Trial edits to a minibinder against TsaE

The target is the tRNA threonylcarbamoyladenosine biosynthesis protein TsaE from Actinomycetota, or possibly one domain of it.

Target sequence: MLNARTSSVEQTAQLAAAISQLVTPGDLILLSGDLGAGKTTFTKGFGAALGVSEPITSPTFTLVREYQGRLKLYHLDVYRIEQIEEALDLGLAELLDEGAVTLIEWAQNIANELPADHLEISIELGDGDDDRLYRFALTGARWAARAAALAASLAPWNDASASADR

Starting binder sequence: SERRELLIEVFIYAFNVFLYGNDDEEEADRIESRLESRGNDDLADQFEDILDAARSGDREGFLEEIKSFYREFKRSA

In silico complex, binder last:
């Protein structure tokens, strides 16, 4: 189980930047977590590290925003996707074939059987006001092949030594 | 490719109309014109059917029209 902990907005941005260095064309990243968990903060750091120069904001009243960095970034917010998940699956396949990186907020709102390799990042509130807990789940061969690189990228935020003291 | 980009643009526009009511006649006309200019009059007609279903909130019709558009788009390669 791959985990991380951050204690500030700055650390969340740094974690997102580290993850952005692992992505390749066509990658799918799923962000899960409640309102206020830090999904947009993570996305801002991720996009900045890809070289996106325009401000990244949550897509309000729009399903998809497109950004250009070293790779094209599609940023989706599927908070309201219910009832048309079948149609989204068709569009998602085309997005992934285009060679862009696709990042989906509120991914828990889409069907559990996604057809593509993906990295899922679950964000939960920790004990402190700015504490965030991350879980990372890799699905499919392309992401499984990067498991060691992901673990190494997470090492600065691994809090296992503090937890080992009780 | 320009062909895949057009397909993605159709889907994104249609989803935004269905989910949020974000409907802009000029943008819809632009997308339809791109479909027509590629010799895809059948696809342009299907795009209007998608939008009619989306505008009316007809979920099942919307899903059927999206799937039909996708099949025809892939077939006409």
């Amino acid at each position: 189980m791959l985990n991380a902990r951050t204690s500030s907005v700055e650390q969340t941005a740094q974690l997102a930047a580290a993850i952005s260095q692992l992505v390749t064309p066509g990658d799918l990243i799923l962000l899960s977590g409640d309102l206020g968990a830090g999904k947009t903060t993570f996305t801002k750091g991720f996009g900045a590290a890809l070289g996106v120069s325009e401000p990244i904001t949550s897509p309000t009243f729009t399903l998809v925003r497109e950004y250009q960095g070293r790779l094209k970034l599609y940023h989706l917010d599927v908070y309201r996707i219910e009832q048309i998940e079948e149609a989204l699956d068709l569009g998602l396949a085309e997005l992934l074939d285009e060679g862009a990186v696709t990042l989906i907020e509120w991914a828990q709102n889409i069907a559990n059987e996604l057809p593509a390799d993906h990295l899922e990042i679950s964000i939960e509130l920790g004990d402190g006001d700015d504490d965030r807990l991350y879980r990372f789940a890799l699905t499919g061969a392309r992401w499984a092949a990067r498991a060691a690189a992901l673990a190494a990228s997470l090492a600065p935020w691994n809090d296992a030594s503090a937890s080992a003291d009780r | 490719s320009e062909r895949r980009e057009l397909l993605i643009e159709v889907f994104i526009y249609a989803f935004n109309v269905f989910l949020y009511g974000n409907d802009d006649e000029e943008e819809a006309d632009r997308i339809e014109s791109r479909l027509e200019s590629r010799g895809n009059d059948d696809l342009a007609d299907q795009f209007e059917d998608i939008l009619d279903a989306a505008r009316s909130g007809d979920r099942e019709g919307f899903l059927e029209e999206i799937k039909s558009f996708y099949r025809e788009f892939k077939r006409s390669a």

Every structure here is computed, and every statement about binding rests on a prediction of the interface, with nothing measured.

Trial 1. The edit is Leu19Tyr, in the binder's first helix, where the leucine rests against Leu63 and Ile84 in the target's loops. Binding is predicted to stay about the same, so the starting design remains the incumbent. The tyrosine trades those partners for target Ile81, and binder Phe15 and Phe18 also lose Ile84. New salt bridges and a hydrogen bond appear elsewhere, perhaps offsetting the lost packing.

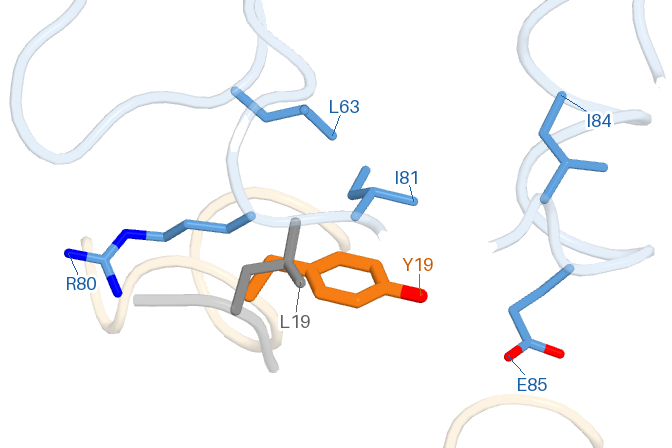
Leu19Tyr beside target Leu63, Ile81 and Ile84, with the old side chain in gray, the new one in orange and the target's residues in blue. Only one of the repeated predictions is pictured each time, with dashes for its possible hydrogen bonds; the text counts only contacts that most of the models share.

Trial 2. Leu7Gln, Phe11His and Tyr20Val are made together in the first helix. Binder Leu7 touches target Glu94, Phe11 lies over Leu90 and Gly91 on a target helix, and Tyr20 meets the loop residues Phe61, Thr62, Leu63 and Arg80. The variant is expected to be a much weaker binder and is dropped. It cannot be placed reliably on the target. Two nonpolar side chains turn polar and a broad ring shrinks, which probably costs packing, but no one edit can be blamed.

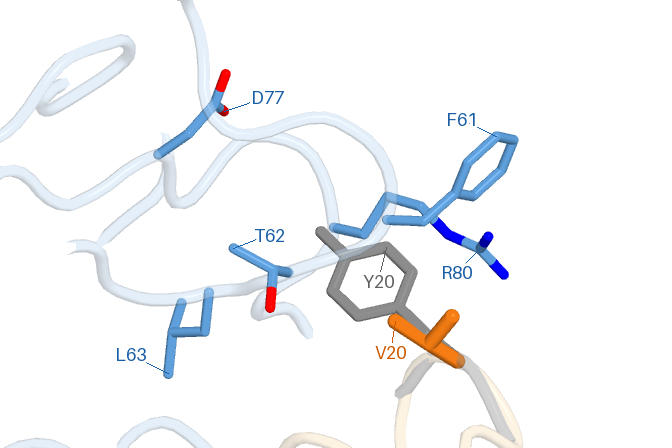
Tyr20Val, overlaid on the incumbent's pose, with target Phe61, Thr62, Leu63 and Arg80.

Trial 3. Arg4Ala changes a residue near the start of the first helix that lies against the target's Glu94, Asp97 and Glu98 and forms a salt bridge with Glu94. This single edit is predicted to weaken binding sharply, and the incumbent stays. No dependable model of the complex emerges. Alanine has neither the reach nor the charge to engage this acidic cluster, so the arginine probably anchors this end of the binder.

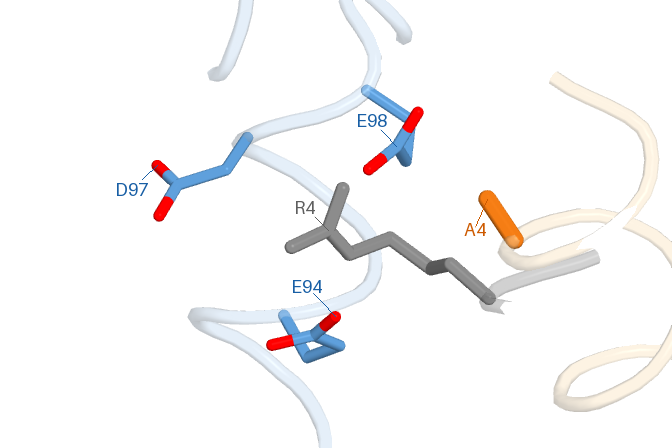
Arg4Ala facing target Glu94, Asp97 and Glu98.

Trial 4. Arg4Gln is combined with Ile8Leu and, in the binder's fourth helix, Leu63Gln. Arg4 holds the acidic cluster, Ile8 touches target Glu94, Leu95 and Glu98, and the binder's Leu63 touches target Ile84. A far weaker binder is expected, and the edits are discarded. The binding pose is again uncertain. Losing the charge at position 4 would fit trial 3, although the reshaped side chain at 8 and the polar one at 63 may also contribute.

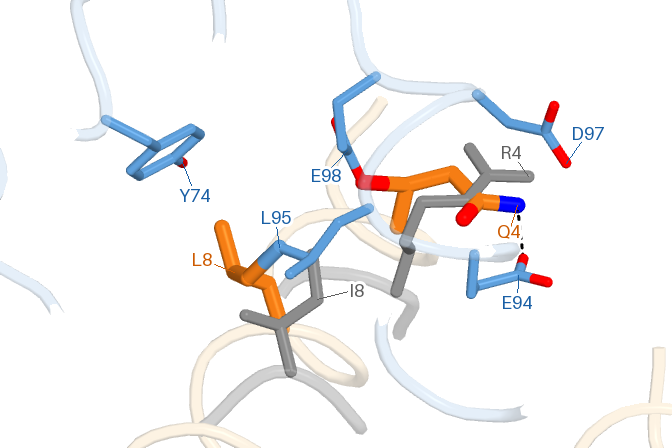
Arg4Gln and Ile8Leu near target Glu94, Leu95, Asp97 and Glu98.

Trial 5. Phe18Tyr adds a hydroxyl to a first-helix ring that leans on target Ile84. Predicted binding is essentially unchanged, and the incumbent keeps its phenylalanine. The tyrosine makes the same contact, and its hydroxyl seems to find nothing on the target to work with.

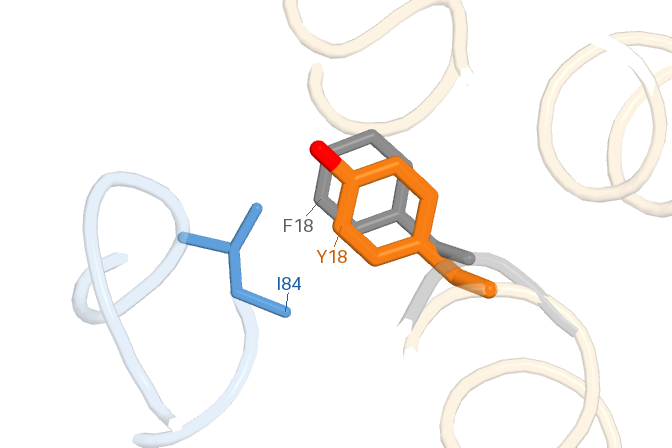
Phe18Tyr next to target Ile84.

Trial 6. Leu19Trp puts an indole where the binder's leucine meets target Leu63 and Ile84. The edit is predicted to weaken binding and is not kept. The model gives no trustworthy placement to inspect. Since tyrosine is tolerated here but shifts to another partner, the larger tryptophan may be more than the site can accommodate.

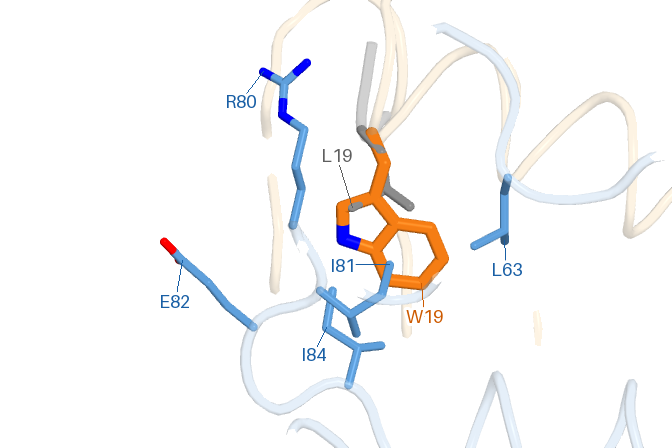
Leu19Trp among target Leu63, Arg80, Ile81 and Ile84.

Trial 7. Ile12Phe alters the middle of the first helix, where the isoleucine touches only Val64 on a target strand. The variant is expected to be a much stronger binder and becomes the incumbent. The ring keeps Val64 and reaches target Leu63, Leu76, Leu88, Gly91 and Leu95. These line a hydrophobic pocket between the target's strands and its helical surface. Isoleucine apparently stops at the entrance, whereas phenylalanine is long enough to fill it and bury more nonpolar surface.

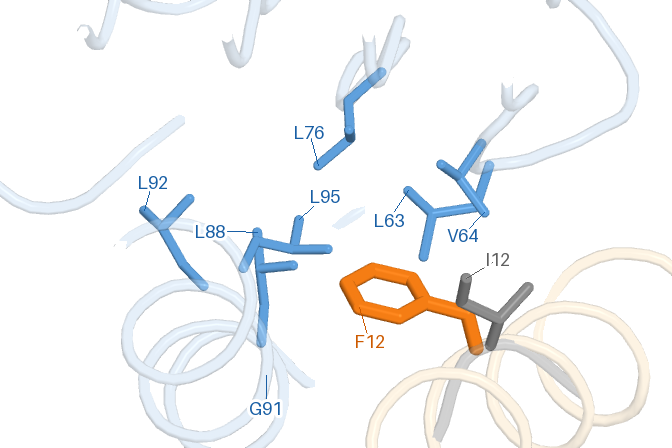
Ile12Phe with target Leu63, Val64, Leu76, Leu88, Gly91 and Leu95.

Trial 8. One turn along the binder helix, Phe15Trp replaces a ring seated among target Leu63, Ile84, Ala87 and Leu88. Weaker binding is predicted, so the Phe12 incumbent stands. The tryptophan gives up Ile84 and touches target Glu85, while binder Phe12 loses Leu88 and binder Arg59 loses target Gln83. The indole is probably too bulky for this hollow and unsettles the packing around it.

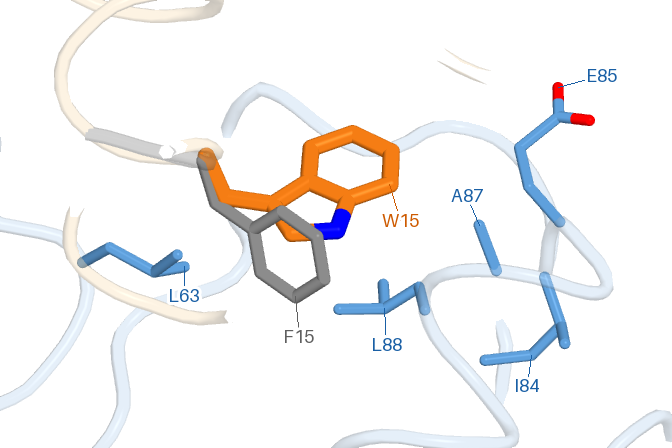
Phe15Trp with target Leu63, Ile84, Glu85, Ala87 and Leu88.

Trial 9. Tyr70His is in the fourth helix, where the tyrosine contacts target Leu90 and Glu94 and hydrogen-bonds to the latter. The variant is expected to bind about as well as the incumbent, which is retained. Histidine keeps the Leu90 contact and the hydrogen bond, though it no longer packs against Glu94. The full tyrosine ring appears to be dispensable.

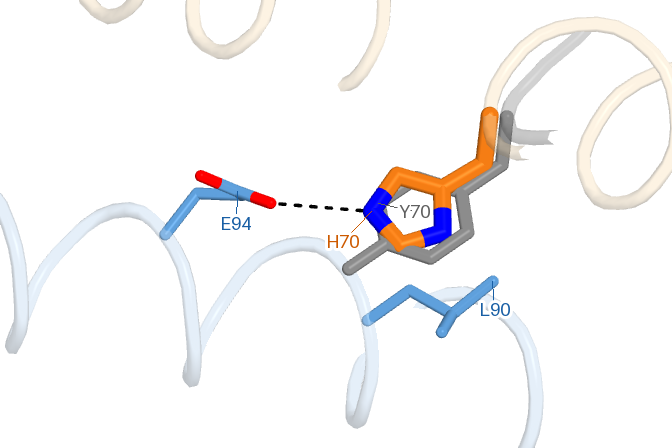
Tyr70His beside target Leu90 and Glu94.

Trial 10. Glu5Arg, Phe15Met and Tyr70His come together. Binder Glu5 pairs with target Lys72 but also sits against the like-charged Glu98, Phe15 occupies the hollow by target Ile84 and Leu88, and Tyr70 meets target Leu90 and Glu94. The combination is predicted to strengthen binding, and all three edits pass into the new incumbent. Arg5 forms a salt bridge with target Glu66 and a hydrogen bond to target Tyr74, though it is now close to the positive Lys72. Met15 keeps all of the phenylalanine's partners, and His70 touches only Leu90. Because Tyr70His alone makes little difference, the gain may come from the reversed charge, the more pliable methionine or both.

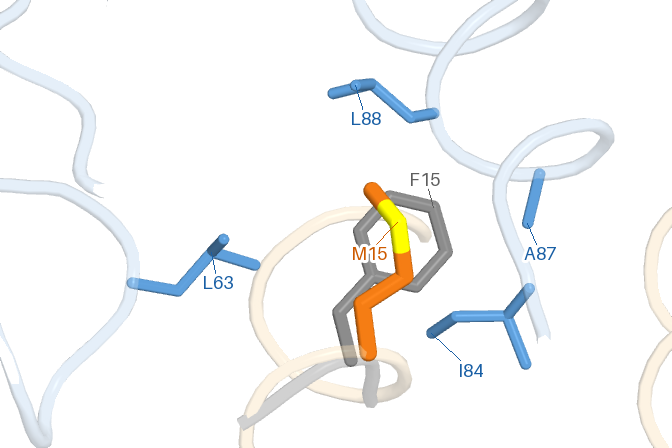
Phe15Met among target Leu63, Ile84, Ala87 and Leu88.

Trial 11. His70Asn changes the newly installed histidine, whose only target partner is Leu90. The result is expected to be a stronger binder, and it takes over as the incumbent. Asparagine also touches only Leu90. Nearby, binder Phe11 picks up target Glu94, while binder Phe12 loses Leu88 and Tyr20 loses Thr62. A smaller side chain may let the helices settle differently, but the contacts do not really explain the gain.

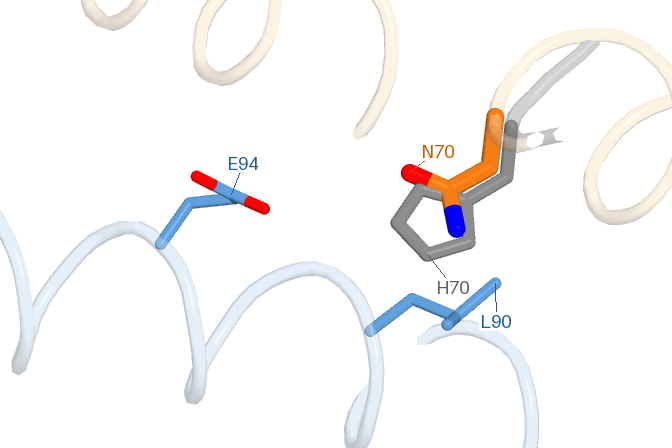
His70Asn near target Leu90 and Glu94.

Trial 12. Phe18Ile exchanges the binder ring, now against target Gln83 and Ile84, for a branched aliphatic side chain. No real change in binding is predicted, and the edit is left behind. Isoleucine only grazes Ile84, while binder Arg59 gains a contact with that residue. Together with trial 5, this suggests that position 18 is peripheral and accepts nonpolar side chains of different shapes.

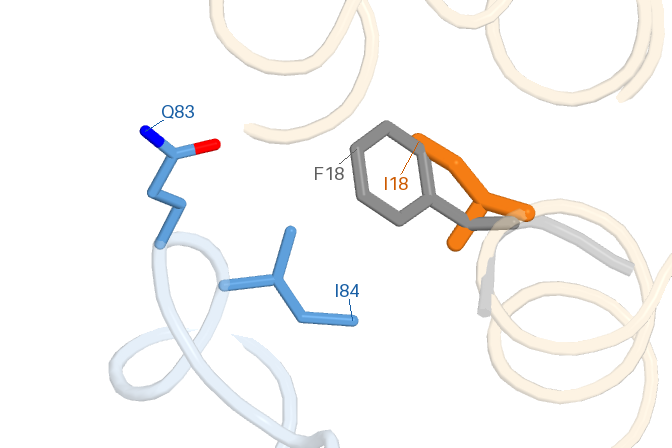
Phe18Ile beside target Gln83 and Ile84.

Trial 13. Lys67Arg modifies a fourth-helix residue that forms a salt bridge with target Glu86. Predicted binding holds about level, so the incumbent keeps its lysine. Arginine preserves the bridge and adds some packing against Glu86. Either basic side chain seems to satisfy this glutamate.

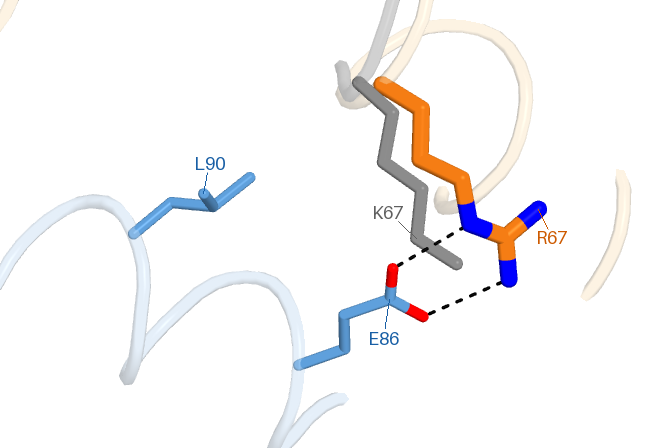
Lys67Arg with target Glu86 and Leu90.

Trial 14. Leu63Arg places a charge where the binder's fourth helix presses on target Ile84 and Ala87. This variant is expected to be a weaker binder and is set aside. The arginine leaves both nonpolar partners and forms a salt bridge with target Glu86. That glutamate is already paired with binder Lys67, so the extra bridge probably cannot repay the lost hydrophobic contact.

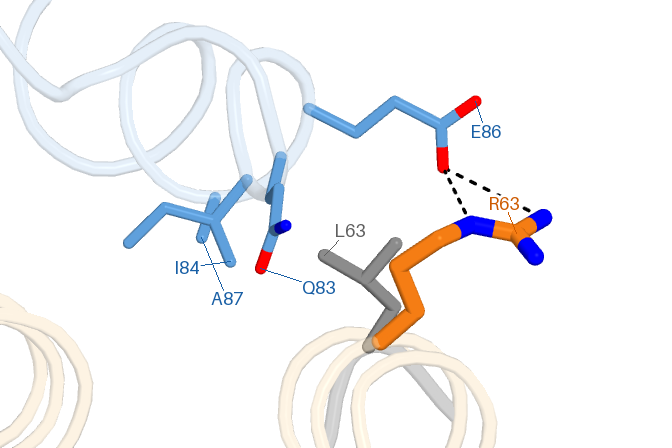
Leu63Arg near target Ile84, Glu86 and Ala87.

Trial 15. The edits are Phe18Asp, Leu19Lys and Lys74Arg. Binder Phe18 touches target Gln83 and Ile84, and Leu19 touches target Leu63, Arg80 and Ile84, with a backbone hydrogen bond to Arg80. Binder Lys74, in the fourth helix, pairs with target Glu94. Together the edits are predicted to weaken binding greatly, and the incumbent is unchanged. The model finds no convincing docked arrangement. Charges are costly to bury, so placing them against the nonpolar patch around Ile84 is a likelier cause than the conservative change at 74, though the edits are not tested separately.

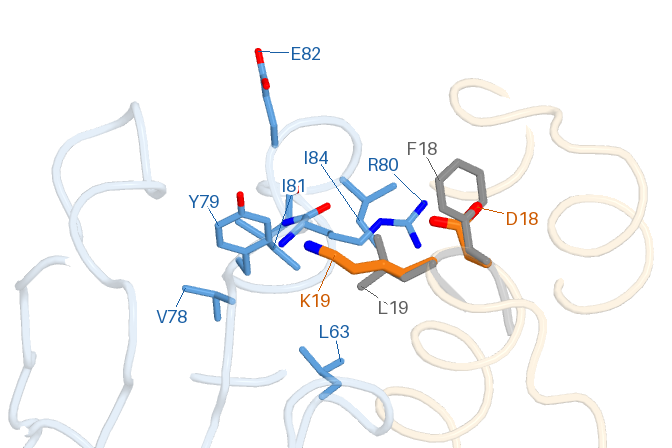
Leu19Lys and Phe18Asp, overlaid on the incumbent's pose, with target Leu63, Arg80, Ile81 and Ile84.

Trial 16. Arg5Lys, Ile8Leu and Tyr20Thr all fall in the first helix. In the current incumbent, Arg5 only brushes target Lys72 and Glu98, and Ile8 touches target Glu94 and Leu95. Tyr20 lies against target Phe61, Leu63 and Arg80 and hydrogen-bonds to the backbone of Thr60. The prediction is for a much weaker binder, and none of the edits is kept. Lys5 just reaches target Glu66 and Leu8 keeps the isoleucine's partners, but Thr20 retains only a glancing contact with Phe61. Binder Asn16 and Asn22 also lose their hydrogen bonds to that loop's backbone. Losing the tyrosine is the most plausible cause, in keeping with trial 2, but neither trial isolates it, and Ile8Leu also figures in the large predicted loss of trial 4.

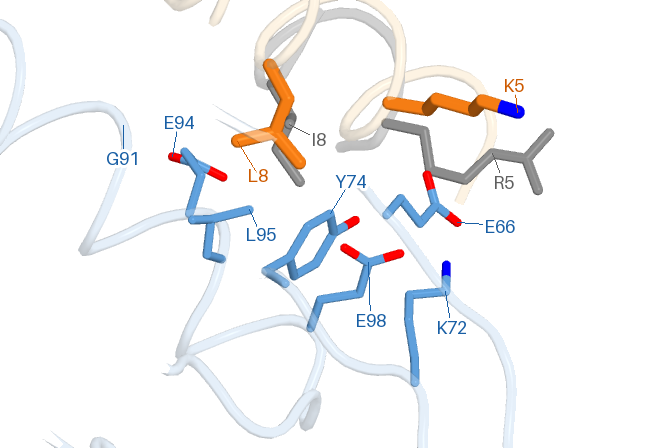
Ile8Leu and Arg5Lys with target Glu66, Lys72, Glu94, Leu95 and Glu98.

The best design overall is the incumbent from trial 11, which differs from the start by Glu5Arg, Ile12Phe, Phe15Met and Tyr70Asn. Its interface is modelled with confidence, and it is expected to be a much stronger binder than the starting design.

Final binder sequence: SERRRLLIEVFFYAMNVFLYGNDDEEEADRIESRLESRGNDDLADQFEDILDAARSGDREGFLEEIKSFNREFKRSA

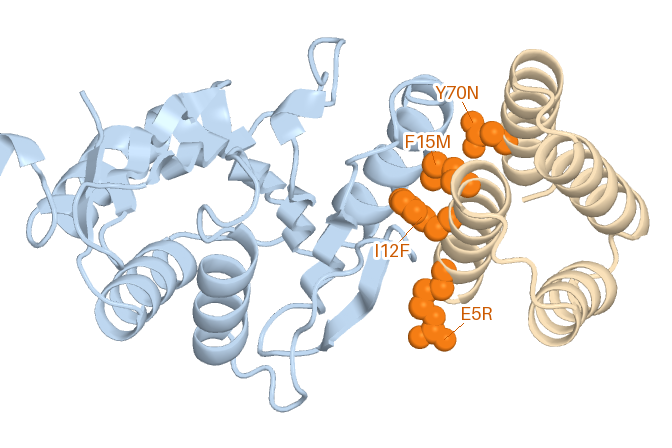
The final complex, with the target in pale blue, the binder in pale orange and the side chains that differ from the start as orange spheres.

Against this target, the predictions favor a binder whose first helix fills a hydrophobic groove and is held by polar contacts at both ends. The clearest gain comes from phenylalanine at binder position 12, in the pocket around target Val64, Leu76 and Leu95, with Phe11 alongside covering target Leu90 and Gly91. Position 15 suits methionine or phenylalanine and position 19 leucine or tyrosine, while tryptophan is disfavored at both. Binder position 63 is best left as leucine against target Ile84 and Ala87. Position 18 is more forgiving, but charges around this nonpolar patch are best avoided.

At one end, the predictions favor keeping binder Arg4 against the target's Glu94, Asp97 and Glu98. At the other, they favor Tyr20 over small side chains on the target's Thr60 to Leu63 loop, with Asn16 and Asn22 bonding to its backbone, although that evidence comes only from combined edits. On the binder's fourth helix, either lysine or arginine at 67 serves target Glu86, Lys74 pairs with target Glu94, and asparagine is preferred to a ring at 70. Arginine at 5 belongs to the best design, but its own contribution is unresolved.